# Varying a nanobody against a Streptomyces ester cyclase

The target was an ester cyclase from Streptomyces sp. 150FB.

Target sequence: MNDLNTGPTPDSAELRSFILEFNSAWNSHRFERAGEFYAEPFVHNGVRRDIASFHAQNINLIGAFPDWHWKIEHVVVEGDLACVLYTITGTHRGVYEGIEPTNRKFRTSELAHYRIAAGRIVESWYLYDNADLKRQLTRS

Starting nanobody, numbered sequentially rather than by an antibody scheme: DVQLQASGGGSVQAGGSLRLSCVASQNIDRFFFMGWYRQVPGSQRERVALIASEGTEYAGSVEGRFTISRDNAKNSIYLQMNNLKPEDSAVYYCRALGRGLYWGQGTQVTVSS

All structures and binding effects here were calculated, and only experiments could confirm them.

## 1. F33S+E57A+L101M

We began with nanobody F33 resting on target E14, E57 grazing target A13, and L101 against target P8 and P10. Replacing all three left predicted binding about the same, so the starting design remained our reference. The pose shifted: S33 hydrogen-bonded to target E14, A57 had no steady partner, and M101 reached target P10 and A118. Nanobody Y37 lost its hydrogen bond to E14, so gains and losses may have cancelled.

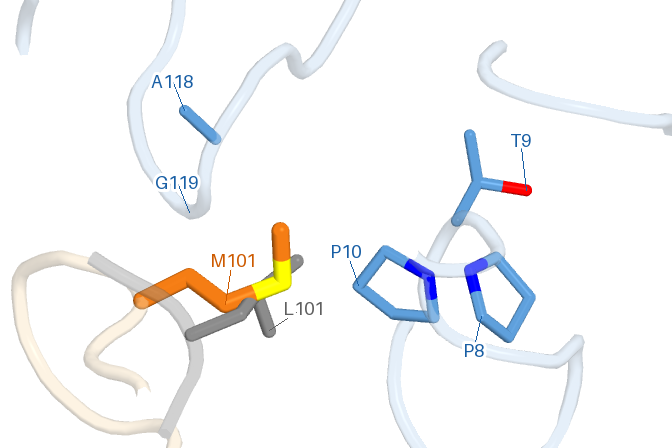
L101M near target P8, P10 and A118, with the old side chain gray, the new one orange and target residues blue. In every panel, a dashed line is a polar contact in that particular model; the text follows the consensus of the predictions, so the two can differ.

## 2. F32Y+A52G+E57D

Nanobody F32 lay against target F18, E36 and F37, A52 met target E21, and E57 brushed target A13. The calculation disfavored this mutant and could not place it reliably. Tyrosine's hydroxyl might have suited the aromatic patch poorly, but we could not separate the replacements.

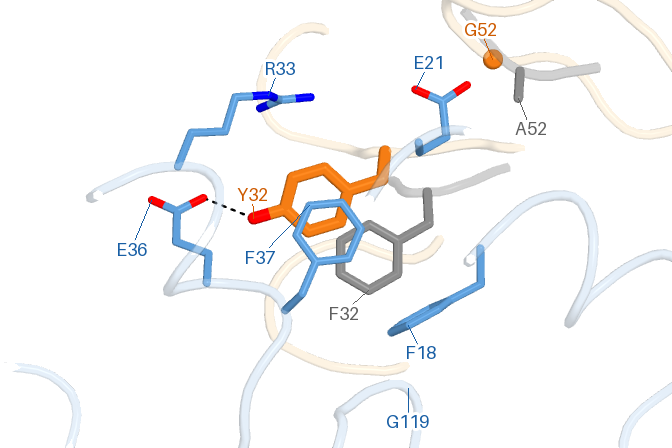
F32Y and A52G near target F18, E21, E36 and F37.

## 3. F33S+L50P+R95H

All three original residues touched target E14: F33 and L50 by packing, R95 through a salt bridge. Binding was predicted to weaken, and no dependable pose emerged. F33S had been tolerated in mutant 1, which pointed toward proline distorting the strand or histidine failing to supply arginine's charge.

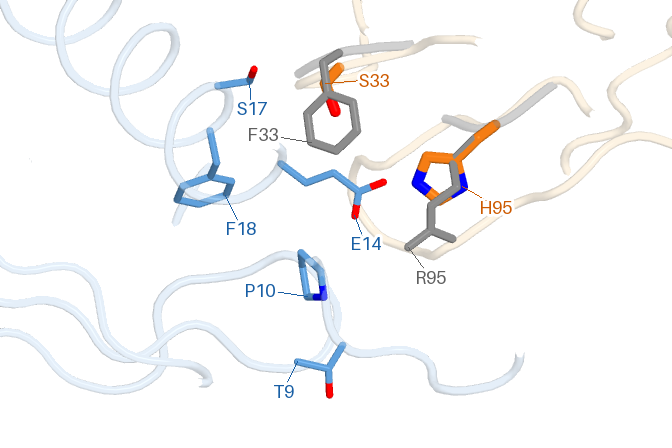
R95H and F33S laid onto the earlier pose, near target E14, S17 and F18.

## 4. E54V

Nanobody E54 packed on target L20, E21 and S24, hydrogen-bonding to the last two, but put its negative charge beside E21. With valine, the prediction barely moved. V54 kept the packing on L20 and E21, and relief from repulsion perhaps offset the lost hydrogen bonds.

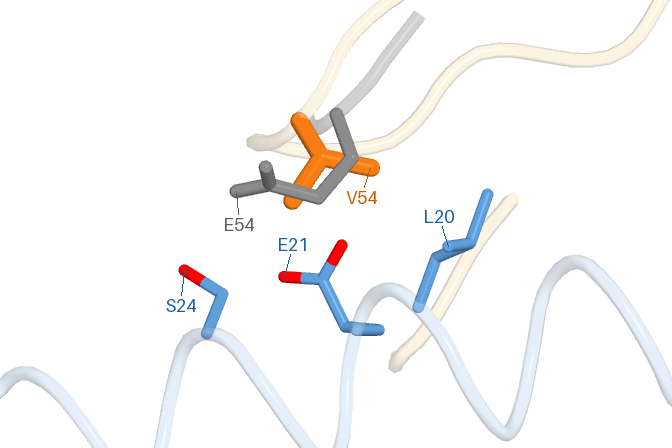
E54V beside target L20, E21 and S24.

## 5. F32L+S53N+R99N

Here F32 covered the target's aromatic patch, S53 hydrogen-bonded to target E21, and R99 sat near the like-charged target R120. This combination was disfavored by the calculation. Its position on the target was uncertain, so we had no contacts to explain why.

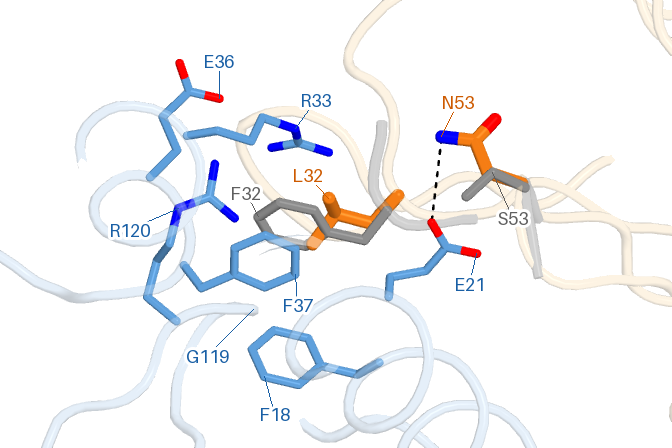
F32L and S53N near target F18, E21 and F37.

## 6. E57D

Nanobody E57 only skimmed target A13. Shortening it made no appreciable difference to computed binding. D57 skimmed the same residue, as one might expect at the interface's edge. We still had the starting design as our reference.

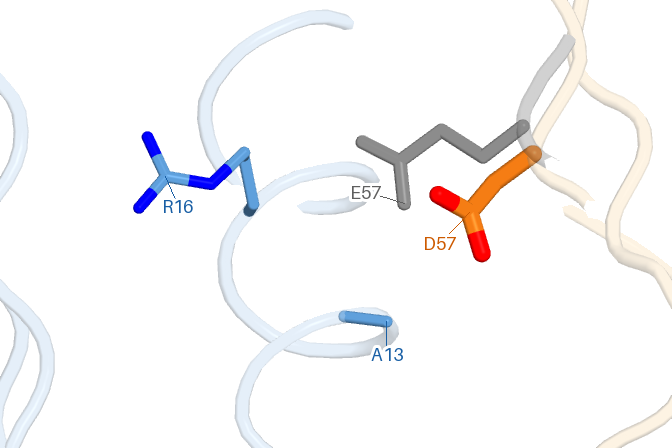
E57D near target A13 and R16.

## 7. R30P+R95L+L101N

Nanobody R30 lightly touched target R33, R95 paired with target E14, and L101 leaned on target P8 and P10. The replacements were predicted to weaken binding, leaving no trustworthy pose. As in mutant 3, the charge facing E14 had gone, although a proline again came with that change.

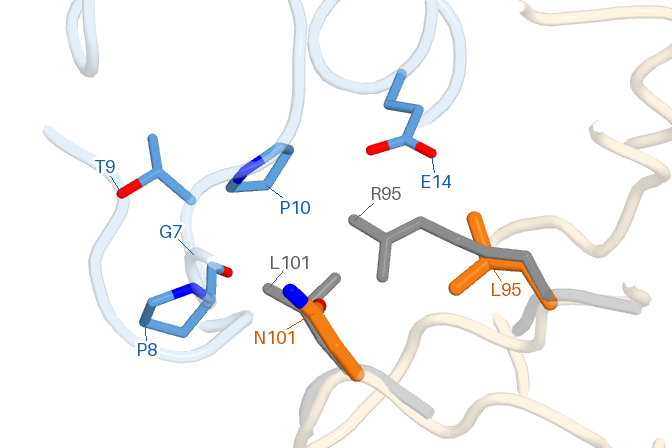
L101N and R95L laid onto the earlier pose, near target P8, P10 and E14.

## 8. F32I+A52H+S53H

We returned to F32, on target F18, E36 and F37, and to A52 and S53, both at target E21. The calculation favored this mutant, and it became the reference.

I32 packed on target F18, E21 and F37. H52 hydrogen-bonded to target S17 and E21, while H53 kept a backbone bond to E21. Nanobody R30 and G98 gained backbone hydrogen bonds to target R33 and R120, respectively. Better seating of the loops might have helped, but no single replacement could take the credit.

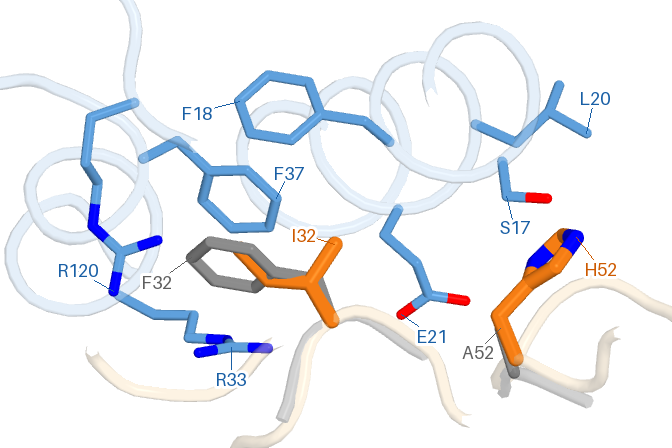
F32I and A52H near target S17, F18, L20, E21 and F37.

## 9. H52G

The newly introduced H52 packed on target S17, L20 and E21 and hydrogen-bonded to S17 and E21. Removing its side chain was predicted to strengthen binding, giving us a new reference.

G52 hardly touched E21, so the contacts did not explain the gain. Perhaps glycine relieved crowding or let the backbone turn more easily. It had also appeared in the disfavored mutant 2, but with different neighbors.

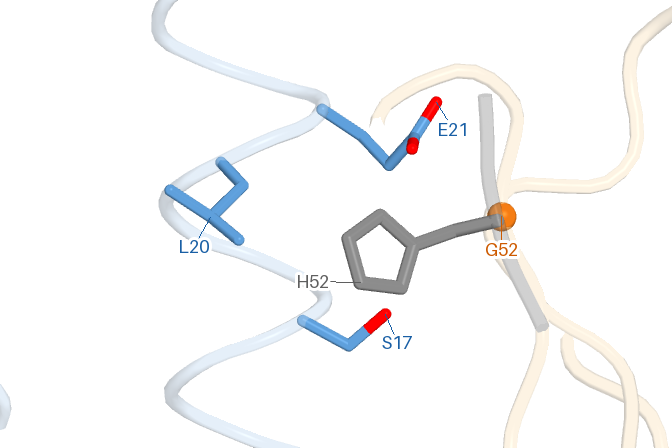
H52G beside target S17, L20 and E21.

## 10. R30Y+I32F+E57D

By now nanobody R30 had a backbone bond to target R33 and a salt bridge to target E36. I32 sat on the aromatic patch, and E57 grazed target A13. This set was disfavored by the calculation.

Y30 barely reached R33, and nanobody G98 lost its bond to target R120. Those losses may have outweighed F32's packing on the patch and a new salt bridge from nanobody R99 to E36.

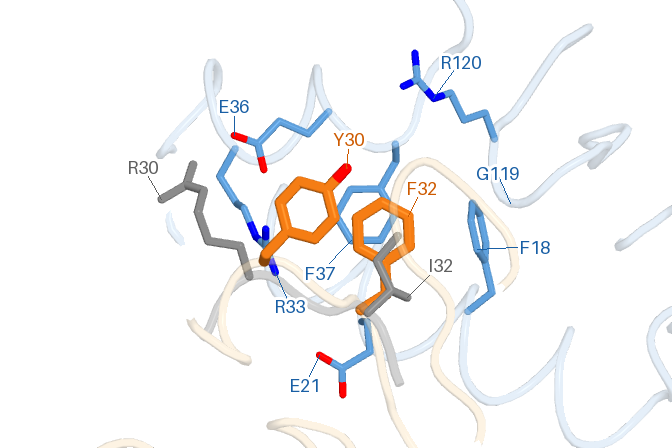
I32F and R30Y near target F18, R33, E36 and F37.

## 11. F31R+R95E+R99H

Nanobody F31 brushed target R33, R95 formed its salt bridge with target E14, and R99 made a backbone bond to target R120. Binding was predicted to weaken sharply, and the mutant could not be positioned with confidence. In the old pose, R95E would have set acid against acid and F31R arginine near arginine, so repulsion was a plausible cause.

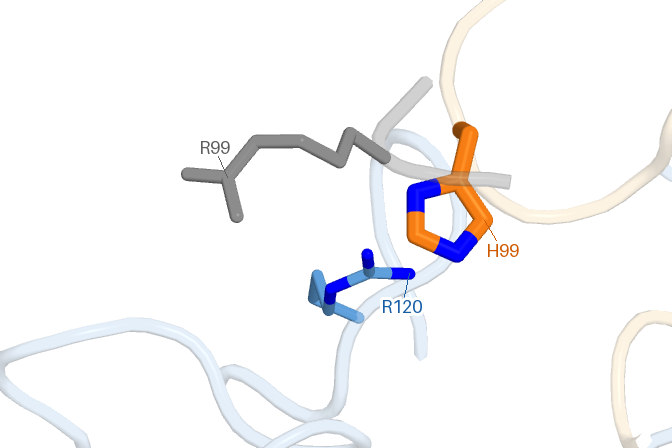
R99H laid onto the earlier pose, beside target R120.

## 12. I32F+E54V+L97V

In the reference, I32 touched target F18, E21 and F37, E54 still crowded the charge of target E21, and L97 packed on target F18 and G119. These replacements were favored by the calculation, and we carried all three forward.

F32 spread across target F18, R33, E36 and F37. V54 packed on target L20 and held a backbone bond to E21. V97 made only light contact, while nanobody F33 gained packing on F18. The smaller valine may have made room for the rings. Since E54V alone had been neutral and I32F had featured in a disfavored mutant, context seemed to matter.

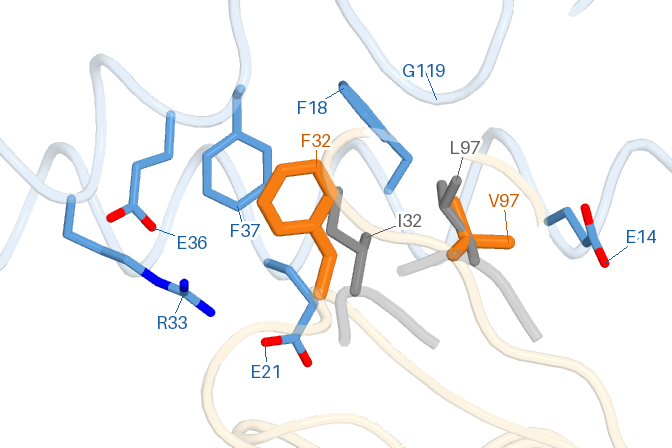
I32F and L97V near target E14, F18, R33, F37 and G119.

## 13. D29E+L50D+L101W

Nanobody D29 made a backbone bond to target R33, L50 lay on target A13 and E14, and L101 now rested on target A118. The calculation strongly disfavored the mutant.

The pose shifted, with E29 losing steady contact and D50 hydrogen-bonding to target S17. W101 packed broadly, including on target P8, P10 and A118, yet nanobody Y37 and R47 lost their bonds to target D11. An acid near E14, or tryptophan's bulk, could have displaced the nanobody.

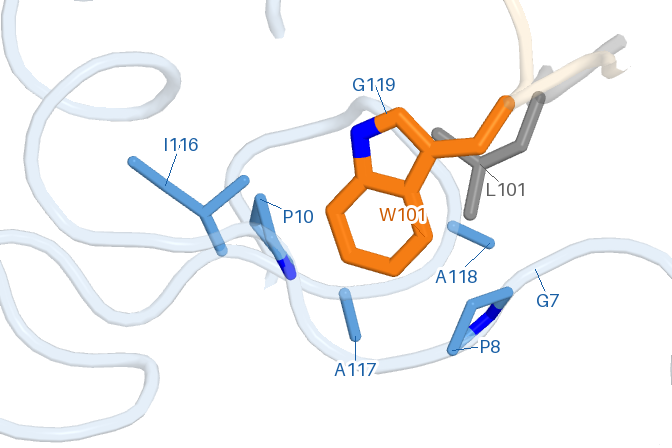
L101W among target P8, P10, I116, A118 and G119.

## 14. H53Q+E57D+L101V

Going in, H53 hydrogen-bonded to target E21, E57 skimmed target A13, and L101 packed on target A118. Together the replacements were predicted to strengthen binding, and this became the reference.

Q53 kept the backbone bond to E21, D57 grazed target A13 and S17, and V101 stayed on A118. Nearby, nanobody G55 gained a backbone bond to E21 and V54 reached target S24, although nanobody Y37 lost its bond to target D11. A closer fit of CDR2 against the helix was one possible explanation.

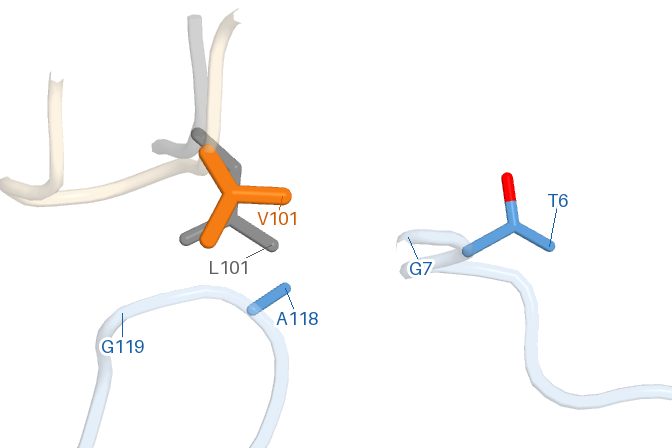
L101V near target A118 and G119.

## 15. D29I+G52L+G100Q

D29 and G100 made backbone bonds to target R33 and A118, respectively, while G52 barely met target E21. For this mutant, predicted binding weakened greatly.

The nanobody moved, L52 landed on target H113, and neither I29 nor Q100 held a steady contact. Side chains may have fitted poorly where the glycines had been, though histidine had earlier been accommodated at 52.

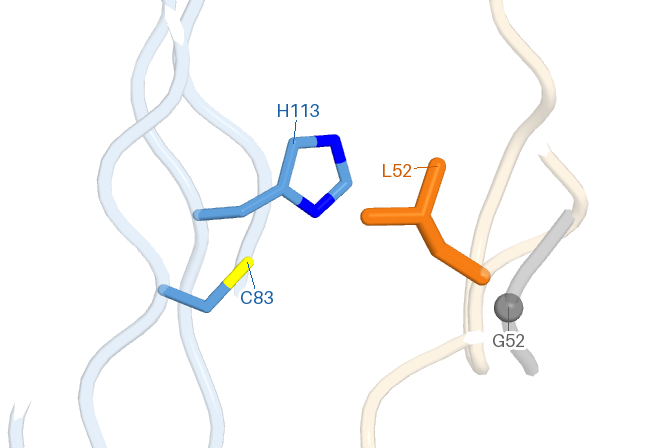
G52L near target C83 and H113, with the old nanobody laid onto the new pose.

## 16. F33Q+D57H+V97I

Nanobody F33 covered target E14, S17 and F18. D57 lightly touched target A13 and S17, and V97 target E14 and G119. The mutant was heavily disfavored by the calculation.

Q33 hydrogen-bonded to S17, H57 had no lasting partner, and I97 packed on G119. Nanobody F32, L50 and R95 each lost some packing. The ring at 33 may have mattered more in this fit than in mutant 1, where serine was tolerated.

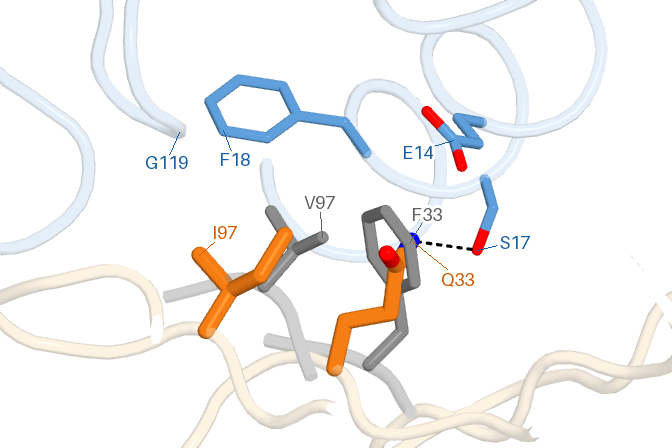
F33Q and V97I near target E14, S17, F18 and G119.

## 17. V54R+G55N+V97Y

V54 packed on target L20, E21 and S24, both it and G55 made backbone bonds to E21, and V97 grazed target E14 and G119. The replacements were predicted to weaken binding substantially, so we kept the reference.

R54 lost that packing and approached the like-charged target R30. N55 hydrogen-bonded to E21 and Y97 packed on target P10, F18 and G119, but nanobody F31 and R99 lost backbone bonds to target R33 and R120. Repulsion and added bulk could both have contributed.

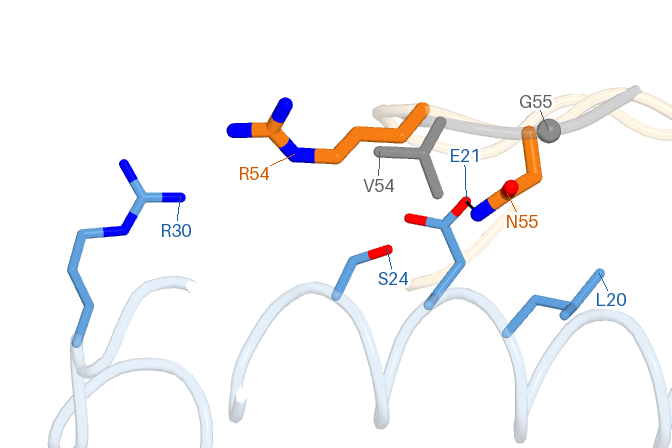
V54R and G55N near target L20, E21, S24 and R30.

## What the predictions favored

The best design was mutant 14, carrying A52G+S53Q+E54V+E57D+L97V+L101V. It had a confidently modelled interface and was predicted to bind far more strongly than the start.

Final sequence: DVQLQASGGGSVQAGGSLRLSCVASQNIDRFFFMGWYRQVPGSQRERVALIGQVGTDYAGSVEGRFTISRDNAKNSIYLQMNNLKPEDSAVYYCRAVGRGVYWGQGTQVTVSS

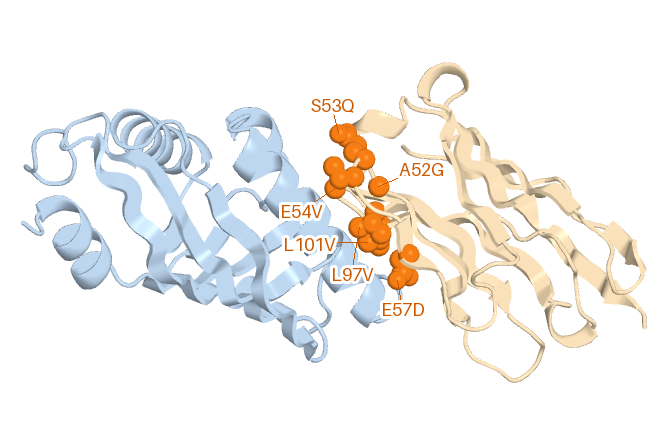
The final complex, with the target pale blue, the nanobody pale orange and the side chains that differ from the start as orange spheres.

The predictions favored keeping positive charge opposite the target's acids, with nanobody R95 on E14 and R47 on D11. Every mutant that replaced R95 was disfavored, though none changed it alone. Around these charges, nanobody Y37 hydrogen-bonded to E14, nonpolar L50 covered target A13 and E14, and F32 and F33 lay on target F18. Isoleucine could also serve at 32.

Along the target helix at L20, E21 and S24, the calculation favored a compact CDR2: glycine at 52, valine at 54, and backbone bonds to E21 from positions 53 to 55. Only glycine's advantage, over histidine, was isolated. Position 57 accepted either acid. In CDR3, the best design had valines at 97 and 101, with the backbone of R99 and G100 bonding to the target's A118 to R120 stretch.

The changes to avoid, judging from combined replacements, were acids facing target E14, arginine near target R30 or R33, and large aromatics at nanobody 97 or 101. Extra contacts from a bigger side chain were no guarantee of stronger predicted binding.